Editing a minibinder against RimM

The target was the bacterial ribosome maturation factor RimM.

Target sequence: MRSSLPSQFVPLGKILQEWGIKGQLRFRSFNSESDLYTGLSAIYIEGEAEPRTLEQARRHGRDWLFKLKDYENPETARELRGKILGLPRDQLPPLSEGEIYLNDLLGLKVVDSDGLEIGKVVGFLPVGEGQVLRIEREEGMEALVPFRGDFVLETNLEKEKIRLTELAKELL

Starting binder sequence: SFFFFYFRDLDDFIDAVKFLALNPKYRPEAEKLLSEAQEVKRKGKSKDEMDDIEEKLLDFLEDNGGPPPFYVRR

In silico complex, binder last:
Amino acid sequence: MRSSLPSQFVPLGKILQEWGIKGQLRFRSFNSESDLYTGLSAIYIEGEAEPRTLEQARRHGRDWLFKLKDYENPETARELRGKILGLPRDQLPPLSEGEIYLNDLLGLKVVDSDGLEIGKVVGFLPVGEGQVLRIEREEGMEALVPFRGDFVLETNLEKEKIRLTELAKELL
Amino acid sequence: SFFFFYFRDLDDFIDAVKFLALNPKYRPEAEKLLSEAQEVKRKGKSKDEMDDIEEKLLDFLEDNGGPPPFYVRR
């Protein structure tokens, strides 16, 4: 059992600076292509128990311009510089077919092509063109397995399991 | 701090760029930015200077295979 509390905070991006004279904020999403923020009415500042009301969000280059309720001028907006914004996992919208939240992979059991338990996912590394699963094995040992079809045969969120290909055995 | 994307401070960005610098493809630009970032860290005093270099590092990461996203395609 992972948690008896509401779902875990998932970071979505970072406030870079105040923008304009009416309290807008320049926000950098960690997925530049995500449209999650269009129509979103609430967002959390990391570490705060209550959400902030998001009155407006619109694209601005590789960023977004956010307007949060009660932040009406540059001075108060400046206080939010550097803050991480996100949502609890249970408030994240459904993804398109073939997409998966990385948060959903954390803690999954990993088995090899024969079904032998290898360990569990504890994190990720960026390796140029994609993500590498960090798999915690026996005491202090780790395996690094690219998250792609050559090495990952199946990701089953319902069974909380990832099954690796035969080729992945070479990385173990 | 190599992990799940919480770029809260300059050290997190530096760590991510150091990881990319292990790849020769990215190394020349990564090392230049790391040198600049470490100089700002040693001398850097103002929040503005810290935020500026953080944004440079974030731009570099995004242009070259990312900070880790919050979702991926299988």

All structures and binding changes described here were computational predictions, and none was measured in the laboratory.

In trial 1, I would call F3->M + D51->A neutral for predicted binding, and the starting design stayed. Binder loop position 3 only grazed the target with either side chain. In helix 3, alanine gave up the salt bridge from D51 to target R81, suggesting that this bridge was dispensable, although new contacts from binder F7 and F19 may have compensated.

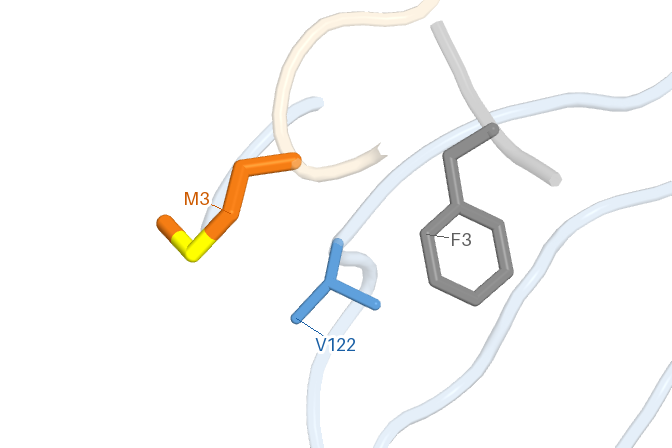
F3->M near target V122, with the old binder laid onto the new pose, the old side chain gray, the new orange and target residues blue. Throughout, dashed lines are the polar contacts of just the one model drawn; the text counts only contacts that most of the models share.

In trial 2, the N64->A + F70->L change seemed to hurt predicted binding badly, leaving no reliable pose. Binder N64 had merely brushed target G128, whereas loop residue F70 had nestled against target L12, N31, L36 and Y101. Losing that ring was the likelier cause, since leucine offers a smaller surface, but the edits were not separated.

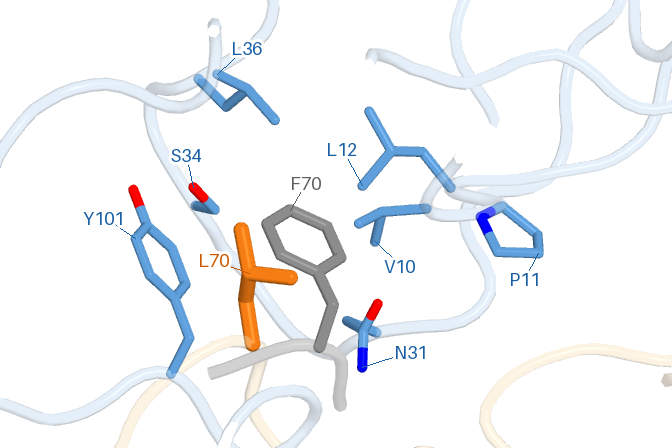
F70->L with target L12, N31, L36 and Y101.

Trial 3 assessed Y6->I + L58->R + E62->K + R74->Y, and the computed verdict was detrimental. Binder L58 had rested on target R28, and E62 had formed salt bridges with target R28 and R62. Their positively charged replacements made no lasting contact, plausibly because the arginines repelled them. Binder Y74 found additional packing, but the pose shifted and position 6 left target P11.

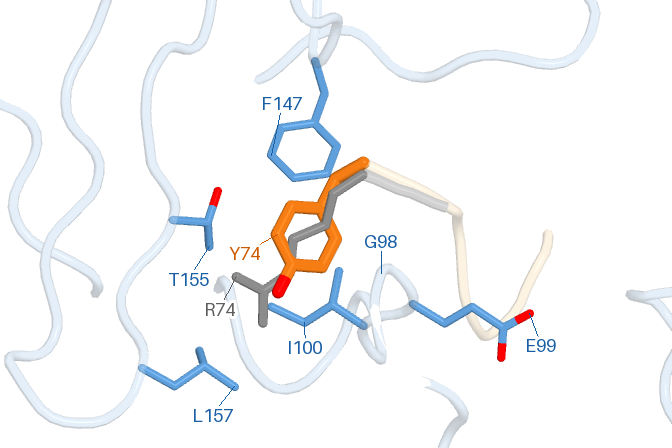
R74->Y with target G98, E99, I100, F147 and T155.

Were the binder to take on F4->V + V72->F, as in trial 4, the expected result would be a loss of binding. The smaller V4 kept its loop contact with target L106 but no longer reached target F124. In the binder's strand, F72 retained packing against target L102 and F147 and added I100. That extra bulk may have disturbed its neighbors, since binder P69 lost target Q131.

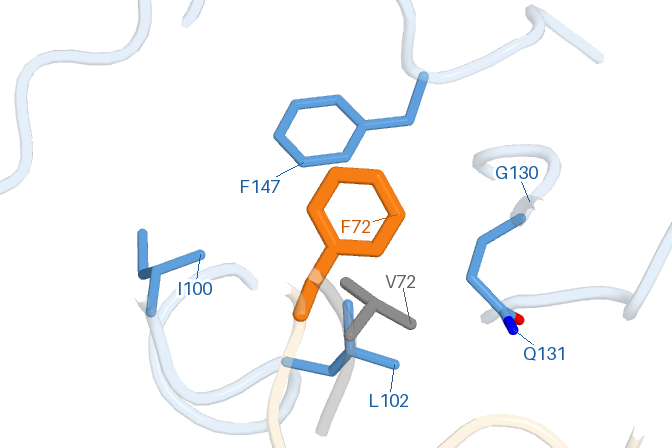
V72->F with target I100, L102 and F147.

In trial 5, F3->L + D63->E disfavored binding in the prediction. Position 3 remained marginal, while the helix 3 salt bridge from binder D63 to target R62 dwindled to a glancing contact. Glutamate keeps the charge but is one carbon longer, which may have misplaced its carboxylate.

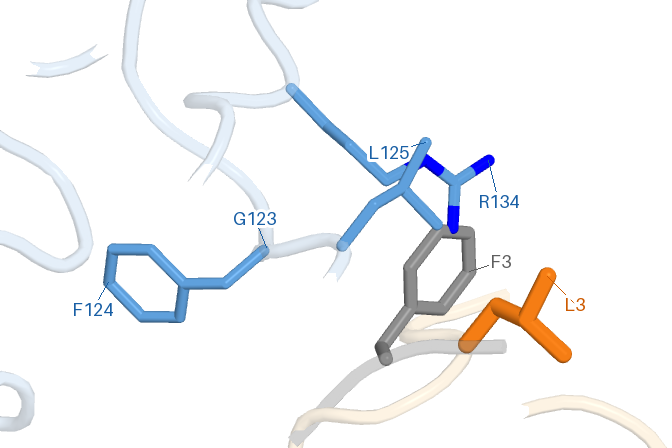
F3->L with target G123, F124, L125 and R134.

For the trial 6 mutant, Y6->L + G65->S, predicted binding was diminished. Binder S65 gained a hydrogen bond to the backbone of target P126, but the pose shifted. Position 6 left target P11, binder F7 left target F30, and binder R8 lost target K14 and E46. The same losses had accompanied isoleucine at position 6, suggesting that tyrosine helped to seat this loop.

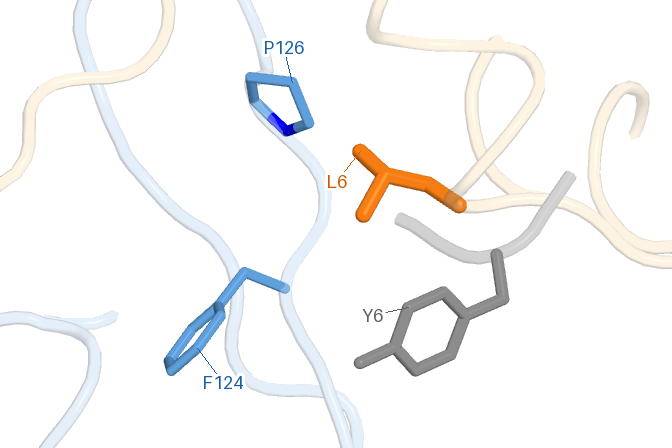
Y6->L near target F124 and P126, with the old binder laid onto the new pose.

In trial 7, I would call F3->L + R74->K neutral for modelled binding. Lysine at the binder's end lost arginine's hydrogen bond to the backbone of target T155, but kept the backbone pairing with target G98 and added packing against F147. Because L3 was tolerated here, D63->E became the likelier source of the loss in trial 5.

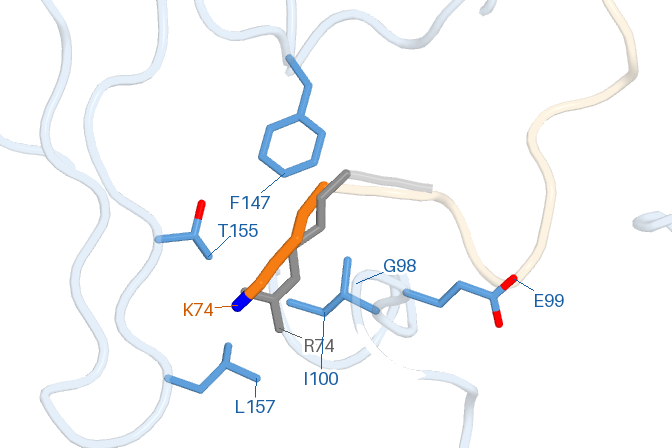
R74->K with target G98, I100, F147 and T155.

In trial 8, the D51->Y + V72->A change seemed to help predicted binding, and it became the best design so far. Binder Y51 lay against target R81 and G82 and hydrogen-bonded to the R81 backbone, while binder D52 took up a salt bridge with that arginine. A tyrosine ring can cover an arginine's long side chain while still offering a polar group. Binder A72 kept valine's backbone bond to target I100 and its packing against L102 and F147, so a small residue apparently sufficed. Neither edit could be credited alone.

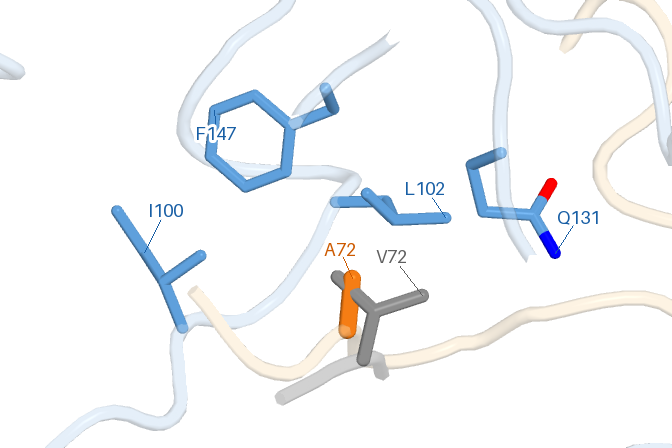
V72->A with target I100, L102 and F147.

Trial 9 assessed F4->Y + F70->W on this new background, and the computed verdict was inconsequential. Binder W70 kept the phenylalanine's contacts and also reached target L36, suggesting room for a larger ring. Binder Y4 only skimmed target F124 and R134, where F4 had packed. Any gain and loss may have cancelled.

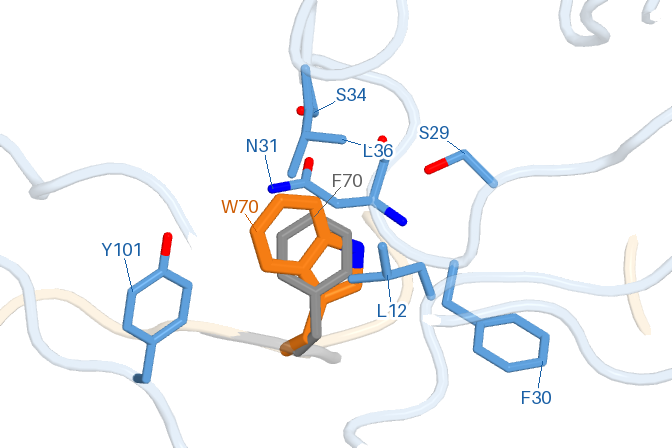
F70->W with target L12, N31, S34, L36 and Y101.

Were the binder to take on F13->Y + P68->K, as in trial 10, no real change in binding would be expected. Either ring at position 13 in helix 1 made only slight contact with target K14. Binder K68 exchanged proline's packing against target F30 for a backbone hydrogen bond to target Q131, apparently an even trade.

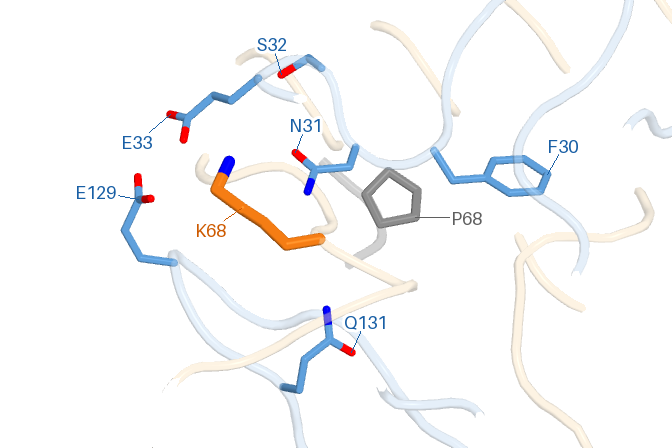
P68->K near target F30 and Q131, with the old binder laid onto the new pose.

In trial 11, F3->Y + F70->W had a neutral influence on predicted binding. Binder Y3 made no persistent contact, and W70 again added target L36, while binder P68 lost target F30. For a second time, the larger ring brought no net benefit.

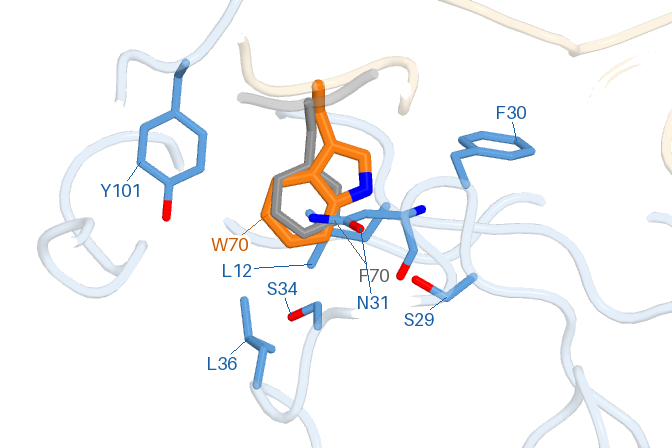
F70->W with target L12, N31, S34, L36 and Y101.

For the trial 12 mutant, F13->Y + P68->K + Y71->I + R74->Q, predicted binding was enhanced, and all four edits were carried forward. Binder Y13 now packed against target K14 and hydrogen-bonded to it, while K68 made only light contacts. In the strand, binder I71 lost tyrosine's hydrogen bond to target N31 but kept its packing against N31, L95, E99 and Y101. Isoleucine's branched side chain generally suits a strand. Binder Q74 added a hydrogen bond to the backbone of target V152. Since the first two edits had been neutral together, the gain probably required one or both of the others.

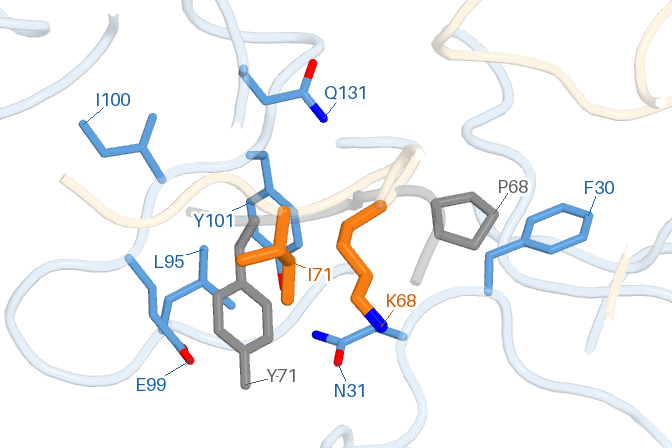
Y71->I + P68->K with target F30, N31, L95, E99, Y101 and Q131.

In trial 13, I would call L20->F + Y51->W + E54->V + E55->Q a heavy loser for predicted binding, with no trustworthy pose. Binder E54 had formed a salt bridge with target K14, and E55 with target R26 and R28. Removing both charges from helix 3 was a plausible cause. However, tryptophan also removed the Y51 hydroxyl, and the bulkier F20, at a position without lasting target contact, could have disturbed the binder's fold.

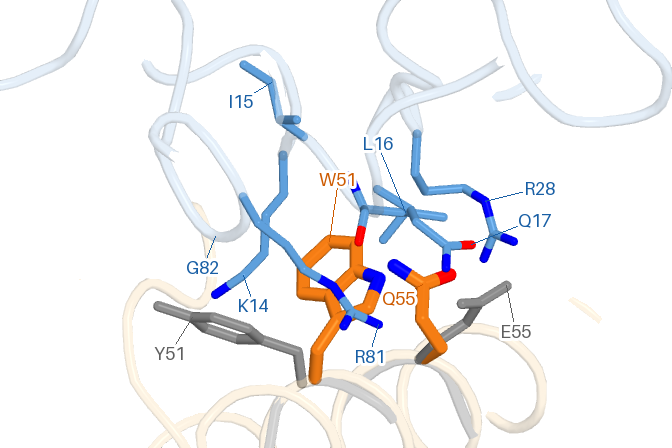
Y51->W + E55->Q near target K14, L16, R28 and R81, with the variant laid onto the earlier design's pose.

In trial 14, the R8->Q + E62->L change seemed to hurt predicted binding. Binder Q8 still hydrogen-bonded to target E46, but the salt bridge was gone, as was the backbone bond to target K14. Binder L62 packed against target R28 and F30 in place of glutamate's salt bridges to target R28 and R62 and its hydrogen bond to S32. The new contacts apparently did not repay the lost charge pairs.

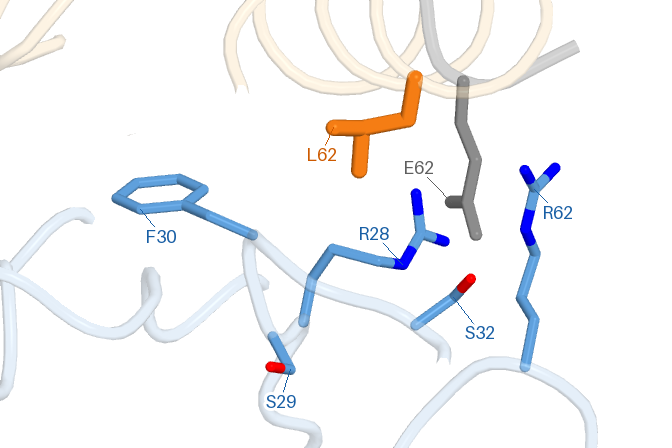
E62->L with target R28, F30, S32 and R62.

Trial 15 assessed P67->I + P69->G, and the computed verdict was beneficial, making this the best design so far. Both positions lay in the binder loop leading into the strand. Binder I67 packed against target F30, whereas proline had touched target P126. Binder G69 formed a backbone-to-backbone hydrogen bond with target F30 and another from its backbone to target N31. Proline has no amide hydrogen and restricts the chain, so glycine may have freed the loop to make these bonds, although the edits were not tested apart.

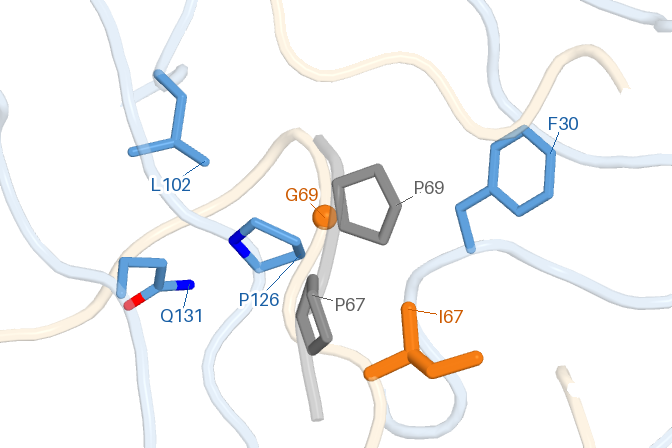
P69->G + P67->I with target F30, L102, P126 and Q131.

Were the binder to take on F4->Y + F7->P + L20->V + F70->W, as in trial 16, a loss of binding would be expected. Binder F7 had packed against target F30 and P126, but proline held neither, and neighboring R8 lost its backbone bond to target K14. The edits at positions 4 and 70 had been tolerated together earlier, and position 20 was peripheral, so suspicion fell mainly on P7.

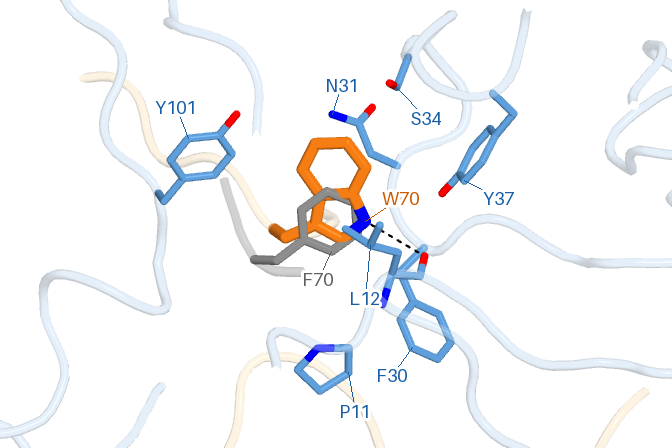
F70->W with target L12, F30, N31, S34 and Y101.

In trial 17, I67->V + G69->E strongly disfavored binding in the prediction. Binder V67 still packed against target F30, but E69 lost both of glycine's backbone hydrogen bonds. Binder K68 and I71 also lost their bonds to target Q131. The loop probably needed glycine's small size or conformational freedom to lie so close to the target.

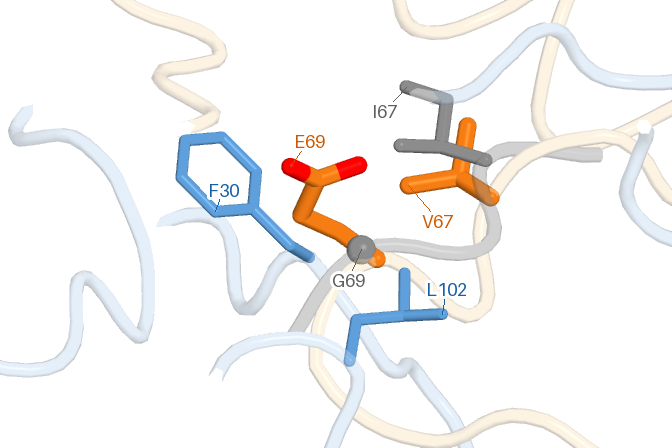
G69->E + I67->V with target F30 and L102.

For the trial 18 mutant, E62->F + I67->M, predicted binding was diminished. Binder F62 packed against target R28 and S32 but could not keep glutamate's hydrogen bond to S32. Binder M67 gained a backbone bond with target S32 and lost the packing against F30. Either exchange could have been responsible, though every variant that replaced E62 had fared worse.

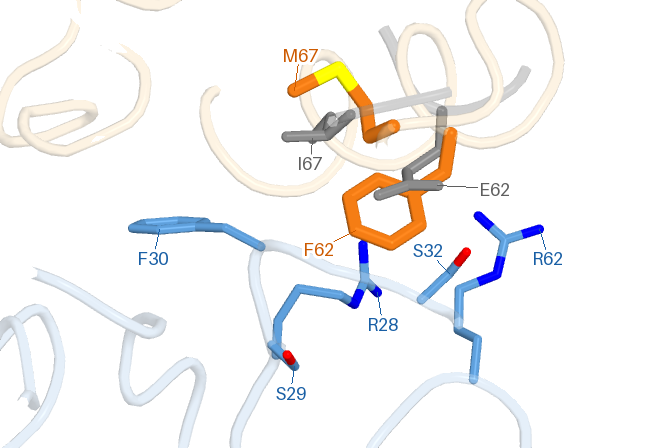
E62->F + I67->M with target R28, F30, S32 and R62.

The best design overall came from trial 15 and carried F13->Y + D51->Y + P67->I + P68->K + P69->G + Y71->I + V72->A + R74->Q. It had a confidently modelled interface and was predicted to bind far better than the start.

Final binder sequence: SFFFFYFRDLDDYIDAVKFLALNPKYRPEAEKLLSEAQEVKRKGKSKDEMYDIEEKLLDFLEDNGGIKGFIARQ

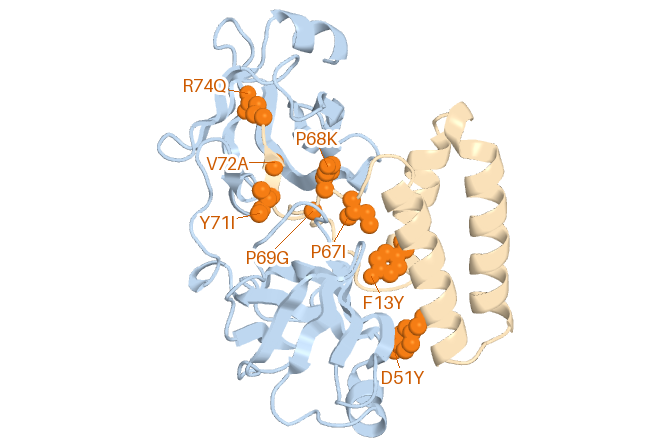
The final complex, with the target pale blue, the binder pale orange and side chains that differ from the start as orange spheres.

The predictions favored a binder whose last loop and strand paired backbones with target F30, L102 and I100. This stretch did best with isoleucine at 67 against target F30, glycine at 69, an aromatic ring at 70 against target L12 and N31, isoleucine at 71 against target L95 and Y101, and a small residue at 72. Along helix 3, they favored acidic residues at 54, 55, 59, 62 and 63, facing target K14, R26, R28 and R62, with tyrosine at 51 against target R81. The binder's first loop did best with rings at 6 and 7, against target P11 and F30, and arginine at 8 for target E46. Position 3 appeared to matter little.

Although edits were always tested in groups, the predictions argued against removing or reversing the helix 3 charges that faced target K14 and R28, replacing the rings at 6, 7 or 70 with aliphatic residues, and putting glutamate at 69.